Engineer: The target is a DUF2513 domain-containing protein from Pseudomonas.

Target sequence: MKRCLHFSAALLIYLEDTLDPLGADSYDLLNYFSDQLNAEEENEQALLQDRLSYHLAILEGAALIRGQTQEGDESLYYTLTWAGHDYLDAHRSDAPRSYAGLL

Starting binder: VSLRARLKGLSPEERDRVKREYLERQLDLFAREYGVSPGRMERIRAAVFDEYMSVPPVWAEPLLAQRIRRAYRKLRRQ

The predicted pose of the binder on its target:
């Protein structure tokens, strides 16, 4: 699977806009992108899961985001790191104006 | 049989019914397992209902399990 700069920027913007100081979990992100991408078919939804999982892994590997578990629910919650904010500040124009066709 | 498989091919009305029945069963199982009061369970139901009813079948089941735990964690910290 290849890195998509448009998807990465959209993901980082979502985390920047998240008001919860614990951040967003993968279901917050799945629900958001499912709605934005209009992923109505089962194969589109499965592809979105894989694409999101891949981008979360590589963005965390690049130290742009941090995943932390929470006591009692074991899900990973993601926040932007300082470097993530810097990257987004420099690359905000990579974010799509429309999510149509981004899958 | 997974919730995803149970929802396959159903009309919107039947999907709604199956999802609501699944929600009530999961809340009941959680309350029994963790000894959670009916009042707290009603708050958990209220916290998860709208999102759960709107999500795609592909992740509805694992999402609900996680959201119940998240809602309970938040209640314990109040």
């Amino acid at each position: 699977m290849k890195r998509c700069l448009h998807f990465s920027a959209a993901l980082l913007i979502y985390l920047e806009d998240t008001l919860d100081p614990l951040g967003a979990d993968s279901y917050d992100l799945l629900n958001y992108f499912s709605d934005q991408l209009n992923a109505e078919e089962e194969n589109e939804q499965a592809l979105l899961q894989d694409r999101l999982s891949y981008h979360l892994a590589i963005l965390e590997g690049a130290a742009l985001i941090r995943g932390q578990t929470q006591e009692g629910d074991e899900s990973l919650y993601y926040t932007l790191t300082w470097a993530g904010h810097d990257y987004l500040d420099a690359h905000r124009s990579d974010a799509p104006r429309s999510y149509a066709g981004l899958l | 049989v997974s919730l995803r498989a149970r929802l396959k091919g159903l009309s919107p009305e039947e999907r709604d019914r199956v999802k609501r029945e699944y929600l009530e069963r999961q809340l009941d199982l959680f309350a029994r397992e963790y000894g959670v009061s009916p009042g707290r369970m009603e708050r958990i139901r209220a916290a998860v209902f709208d999102e759960y009813m709107s999500v795609p079948p592909v992740w509805a089941e694992p999402l609900l399990a996680q959201r119940i735990r998240r809602a309970y964690r938040k209640l314990r910290r109040q």

Analyst: Every structure and binding outcome here is computed, not measured.

Engineer: Binder L63 rests against target Y27, and binder R67 forms salt bridges with target D25 and D28. How does L63F with R67K stack up against the starting template?

Analyst: Far behind it, with no reliable pose predicted. Lysine keeps the charge but may not span the aspartates as arginine does, or phenylalanine may crowd Y27.

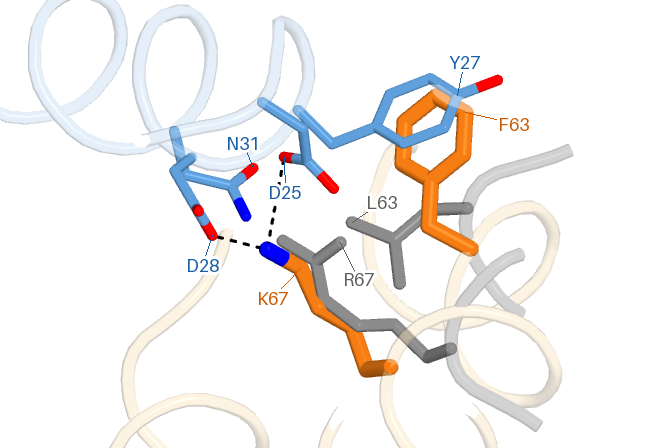
R67K and L63F near target D25, Y27 and D28, with old side chains gray, new ones orange and target residues blue. Each close-up shows one of several predicted models, with close polar atoms joined by dashes; some don't hold up in repeat predictions, and the text doesn't count them.

Engineer: Binder E13 has no steady contact, while P62 lies against target Y27. How does E13A with P62I fare?

Analyst: Far worse, with no dependable placement predicted. A bulky, branched residue may not fit beside Y27, though E13A could also contribute.

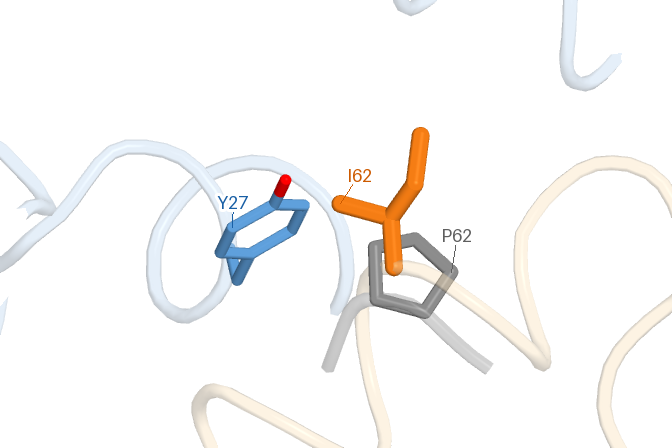
P62I beside target Y27.

Engineer: Binder P62 and Q66 touch target Y27; Q66 also hydrogen-bonds to target D25, S75 and Y77. Does P62G with Q66T favour binding?

Analyst: The prediction favours it, and this becomes the template. G62 only grazes Y27, T66 sits against Y27 and S75, and binder R70 gains a hydrogen bond to Y77. Smaller residues may let the helix settle better, though neither mutation is isolated.

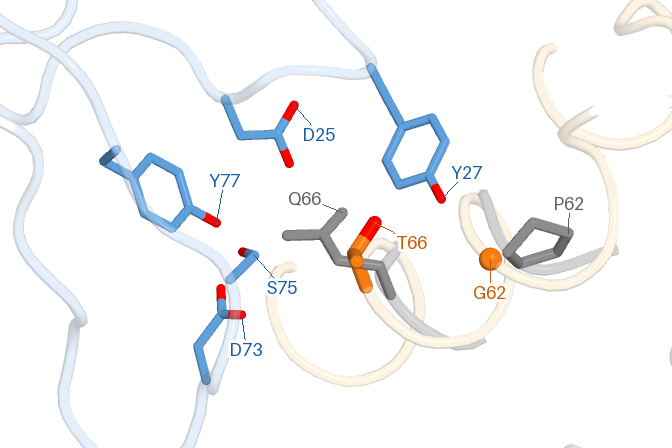
Q66T and P62G near target D25, Y27, S75 and Y77.

Engineer: Binder V58 touches target E42 and Q45. Binder R70 pairs with target D25 and D28 and hydrogen-bonds to Y77. What is your estimate for V58L with R70Y?

Analyst: Binding weakens greatly, by this estimate. L58 meets target Q45 and A46. Y70 hydrogen-bonds to target D20 and touches L22 and Y77, which probably cannot repay the lost salt bridges.

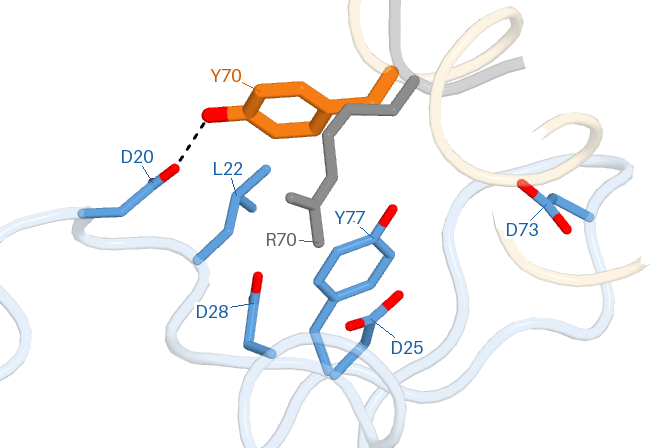
R70Y among target D20, L22, D25, D28 and Y77.

Engineer: Binder E51 hydrogen-bonds to target N31 but sits near the like-charged D28; binder R69 leans on target D73. Does E51V with R69D bind more tightly or more loosely?

Analyst: Far more loosely, as modelled, with no credible pose. Valine cannot keep the hydrogen bond, and aspartate may be repelled by the target's acidic loop.

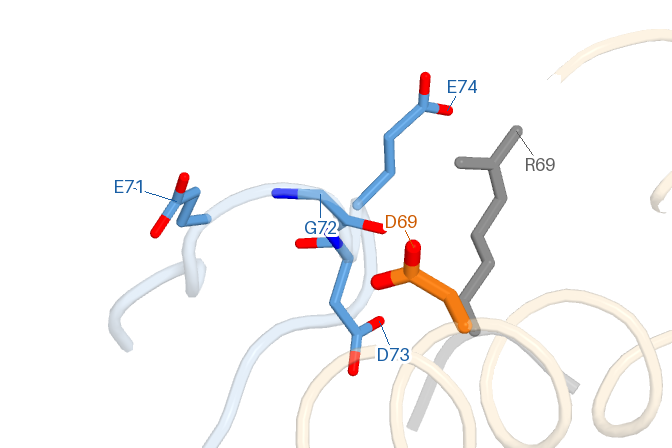
R69D, laid onto the template's pose, near target E71, G72, D73 and E74.

Engineer: Binder W59 contacts target Y27, L30, S34 and Q45 and hydrogen-bonds to N31; binder G62 skims Y27. Where does W59F with G62F stand?

Analyst: Far behind the template, with no pose confidently predicted. Phenylalanine lacks tryptophan's breadth and ring NH, and bulk at 62 may again obstruct Y27.

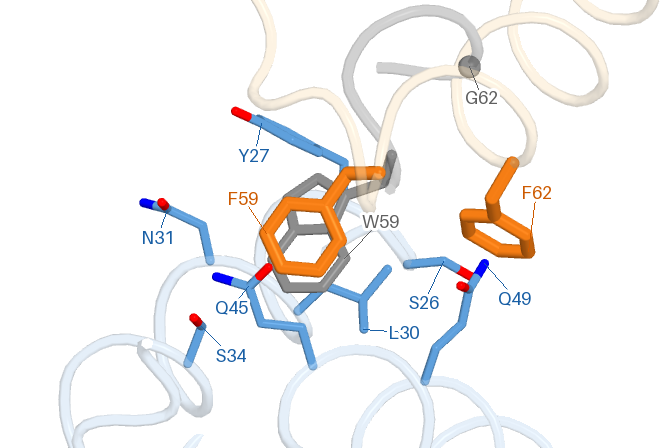
W59F and G62F near target Y27, L30, N31, S34 and Q45.

Engineer: How does V58L fare alone, replacing the valine against target E42 and Q45?

Analyst: Better in the prediction, so it is carried forward. Leucine reaches target Q45 and A46, plausibly a better nonpolar fit, although binder T66 loses touch with target S75. This points to R70Y as the cause of the earlier pair's setback.

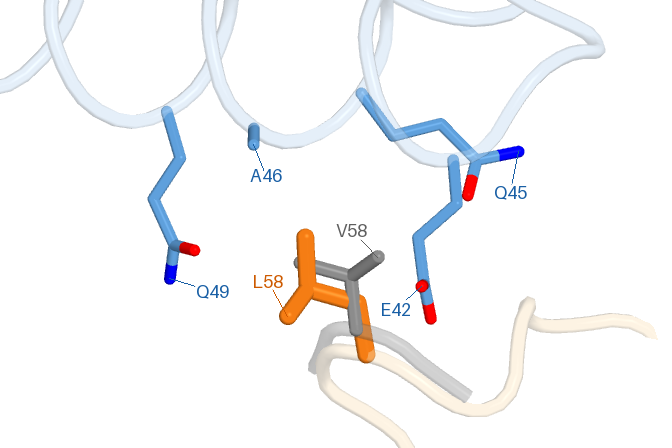
V58L beside target E42, Q45 and A46.

Engineer: Binder V55 brushes target N31. Binder R69 now hydrogen-bonds to the target's G72 backbone and touches D73. Does V55A with R69Q favour binding or disfavour it?

Analyst: It is predicted to favour it, and both join the template. A55 has no lasting contact, Q69 rests on G72, and binder R73 gains a hydrogen bond to the target's E71 backbone. That bond may help, but credit cannot be split between the mutations.

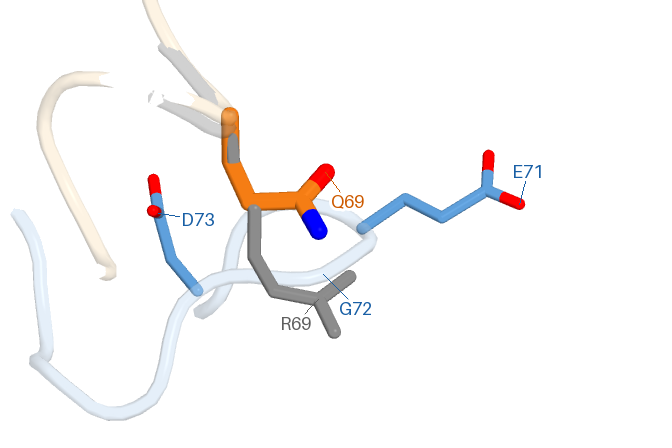
R69Q beside target E71, G72 and D73.

Engineer: Binder R4 makes a salt bridge with target E42. Does R4Y strengthen, weaken or preserve binding?

Analyst: Preserves it, by this estimate, and the template keeps R4. Tyrosine lies against E42 and hydrogen-bonds to it, while binder L58 and W59 add contacts with target E42 and Q49, respectively. A positive charge seems optional here.

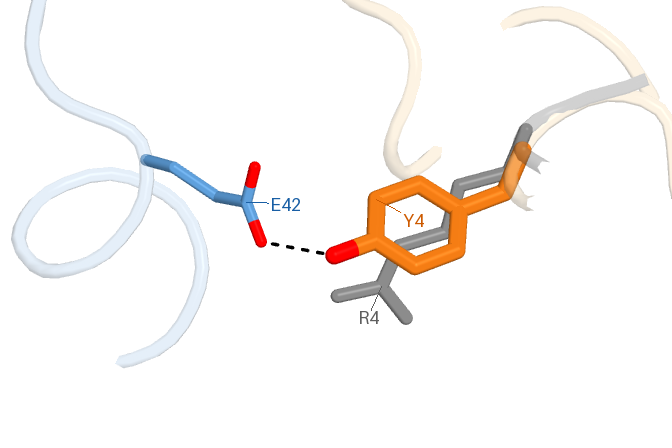
R4Y beside target E42.

Engineer: Binder T66 touches target Y27 and D73, and R67 bridges target D25 and D28. Is T66H with R67I tighter or looser?

Analyst: Much looser, as computed. H66 hydrogen-bonds to target D25, D73 and Y77, but I67 makes no steady contact, and binder R70 loses D25 and Y77. The new bonds apparently cannot replace the arginine network.

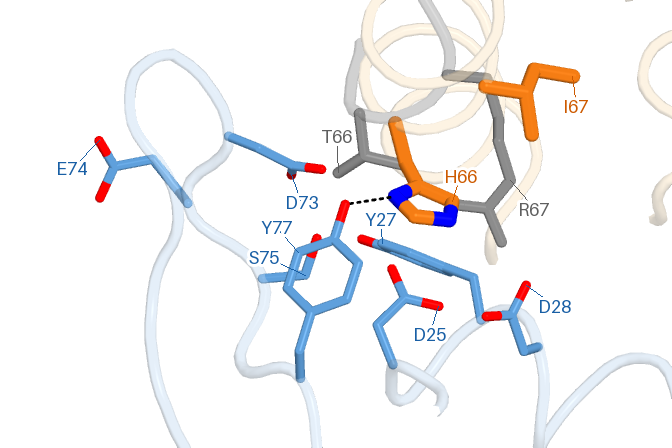
T66H and R67I near target D25, Y27, D28, D73 and Y77.

Engineer: How does W59Y with R67M compare, changing the binder's tryptophan by target Y27 and N31 and its arginine on D25 and D28?

Analyst: It falls far behind, with no trustworthy pose predicted. Methionine has length but no charge, and tyrosine may not reproduce tryptophan's fit. Either could be responsible.

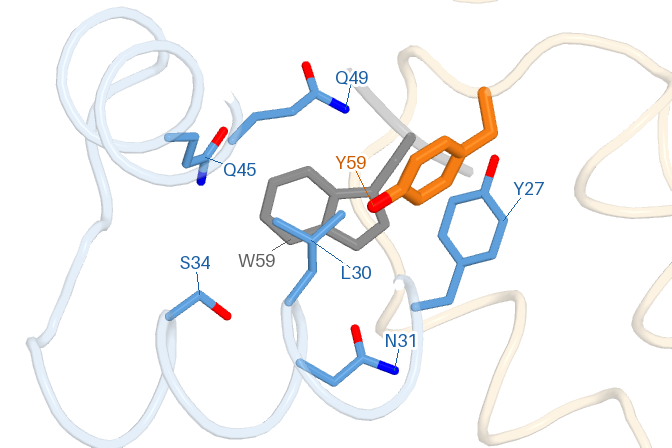
W59Y, laid onto the template's pose, near target Y27, L30, N31, S34 and Q45.

Engineer: Binder R67 pairs with those aspartates, and Q69 rests on target G72. How does R67N with Q69R fare?

Analyst: Far worse, with no settled pose in the prediction. Earlier templates tolerated R69, so suspicion falls on the short, neutral N67.

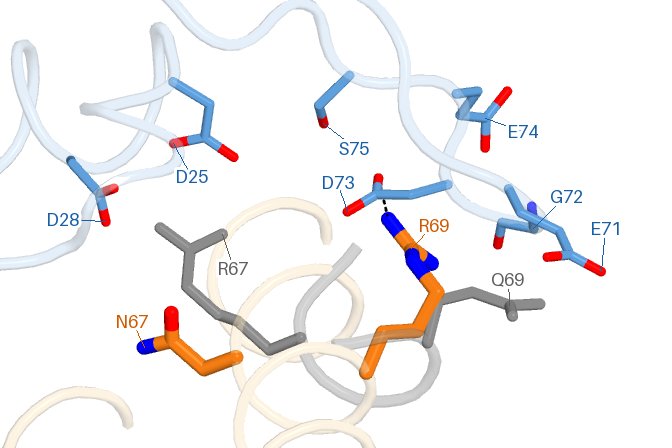
Q69R and R67N near target D25, D28, G72 and D73.

Engineer: Binder R4 pairs with target E42. Binder R73 touches target Q70, forms a salt bridge with D73, and hydrogen-bonds to Y77 and the E71 backbone. Does R4Q with R73Q favour binding?

Analyst: The prediction strongly disfavours it. Q4 hydrogen-bonds to E42, but Q73 merely brushes target E71 and G72. Since position 4 tolerated losing its charge, R73Q is the likelier cause.

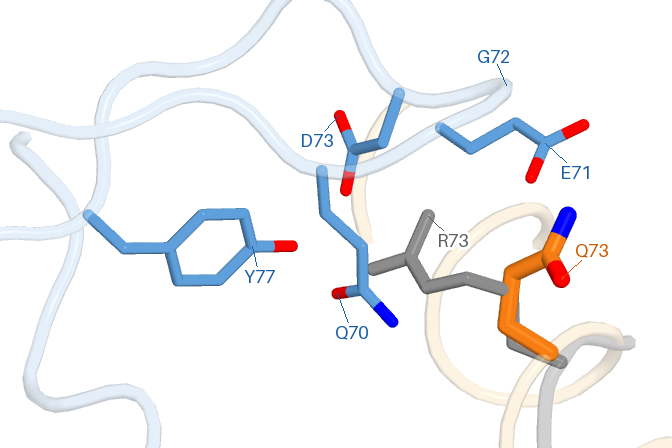
R73Q near target Q70, E71, G72, D73 and Y77.

Engineer: What is your estimate for W59F with Q69N, at the binder's contacts with the target's Y27 and N31 surface and with G72?

Analyst: Binding is expected to weaken greatly. N69 keeps contact with G72 and hydrogen-bonds to its backbone. F59 retains target Y27, L30 and Q45 but loses S34 and the N31 hydrogen bond, which probably matters more.

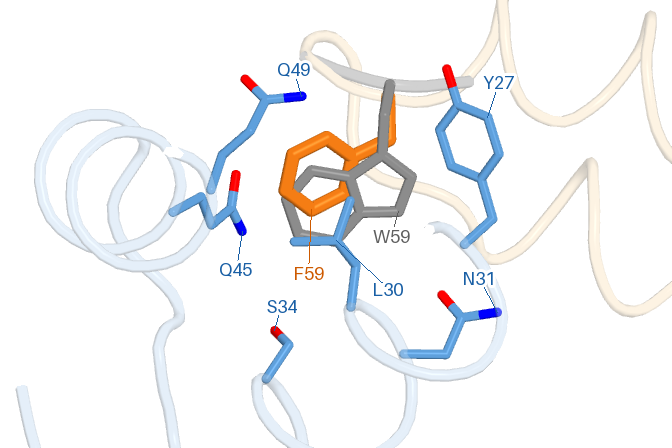
W59F among target Y27, L30, N31, S34 and Q45.

Engineer: Binder Q69 meets target G72, and R73 engages target Q70, E71, D73 and Y77. Does Q69A with R73K bind more tightly or more loosely?

Analyst: More loosely, as modelled. A69 has no steady contact, and K73 holds only E71, including its backbone hydrogen bond. Charge alone seems not to replace arginine's forked tip, though Q69A may share the cost.

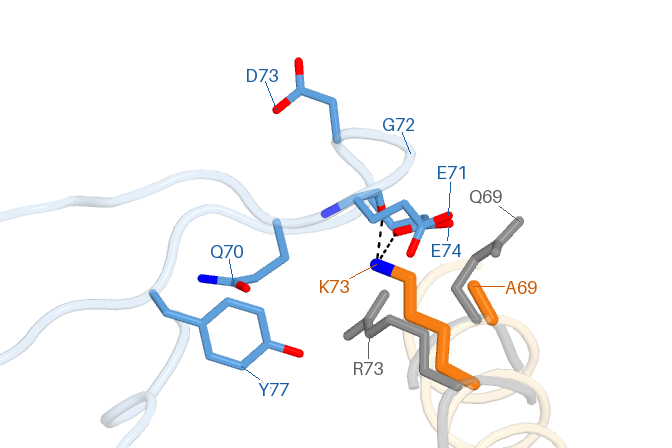
R73K and Q69A near target Q70, E71, G72, D73 and Y77.

Engineer: Binder L58 sits against target Q45 and A46, and R70 holds target D25, D28 and Y77. How does L58H with R70Y stack up?

Analyst: Far behind, with no convincing pose predicted. R70Y already looked costly, and polar histidine may suit leucine's spot poorly.

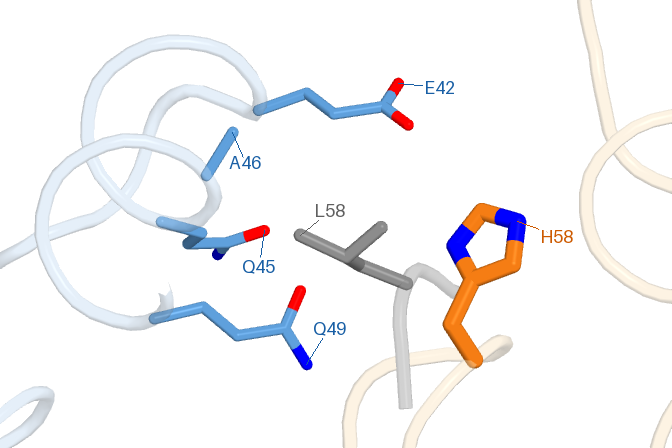
L58H, laid onto the template's pose, near target Q45 and A46.

Engineer: At those same contacts, how does L58T with R70F fare?

Analyst: Far worse, and the predicted placement is unreliable. Phenylalanine cannot pair with aspartates, and threonine may be too short to reach target A46.

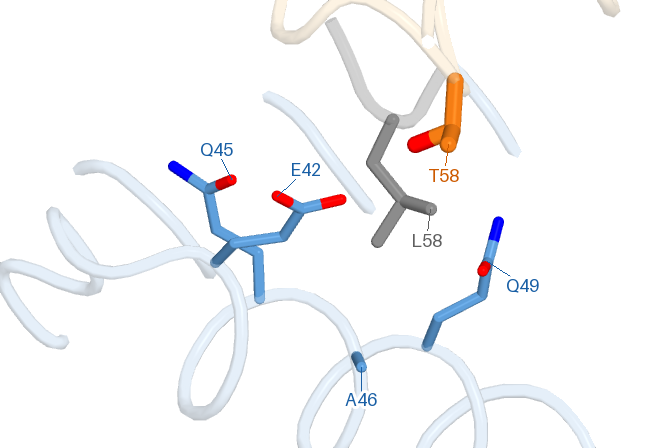
L58T, laid onto the template's pose, near target Q45 and A46.

Engineer: With binder Q69 on target G72 and R70 on target D25, D28 and Y77, does Q69V with R70P favour binding?

Analyst: It is strongly disfavoured, with no firm pose predicted. Proline removes the charge and probably distorts the helix; valine's share is unclear.

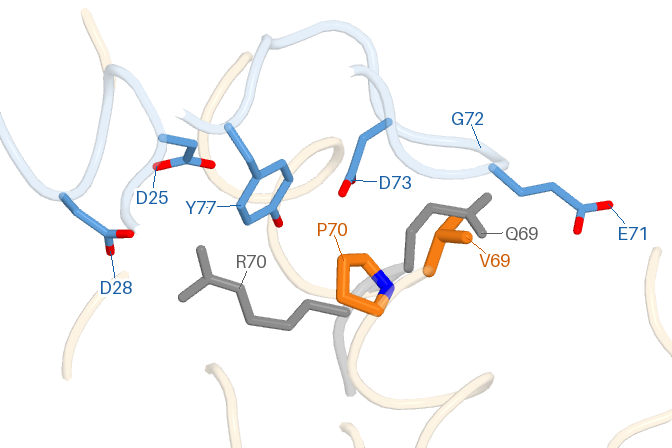
R70P and Q69V, laid onto the template's pose, near target D25, D28, G72 and Y77.

Engineer: Which design comes out best?

Analyst: The one carrying V55A, V58L, P62G, Q66T and R69Q. It has a confidently modelled interface and is predicted to bind far better than the start.

Final binder: VSLRARLKGLSPEERDRVKREYLERQLDLFAREYGVSPGRMERIRAAVFDEYMSAPPLWAEGLLATRIQRAYRKLRRQ

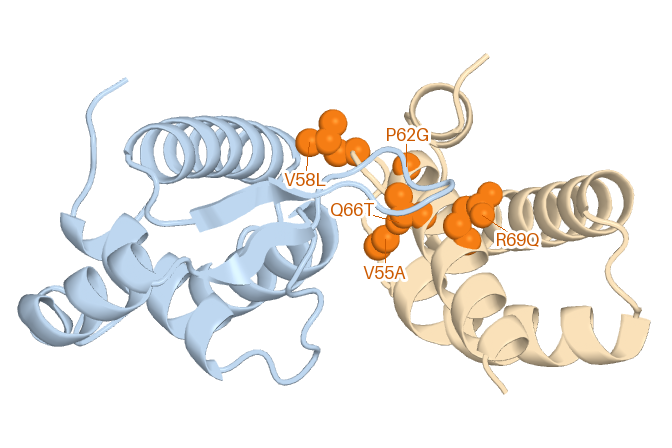
The final complex, with the target pale blue, the binder pale orange and changed side chains as orange spheres.

Engineer: What does this target want from a binder?

Analyst: The predictions favour arginines facing its acidic surface: binder R67 and R70 on target D25 and D28, and binder R73 on target D73 and Y77. They also favour binder W59, covering target Y27, L30, S34 and Q45 while hydrogen-bonding to N31, and leucine at 58 against target Q45 and A46.

Around that core, the best design keeps binder L63 and small residues at 62 and 66 near target Y27, with glutamine at 69 on target G72. Binder position 4 accepts arginine or tyrosine against target E42.

The predictions argue against replacing the core arginines, even with lysine, shrinking W59, adding bulk at 62 or putting an acid at 69. Most of this evidence comes from paired mutations, so individual roles remain inferences.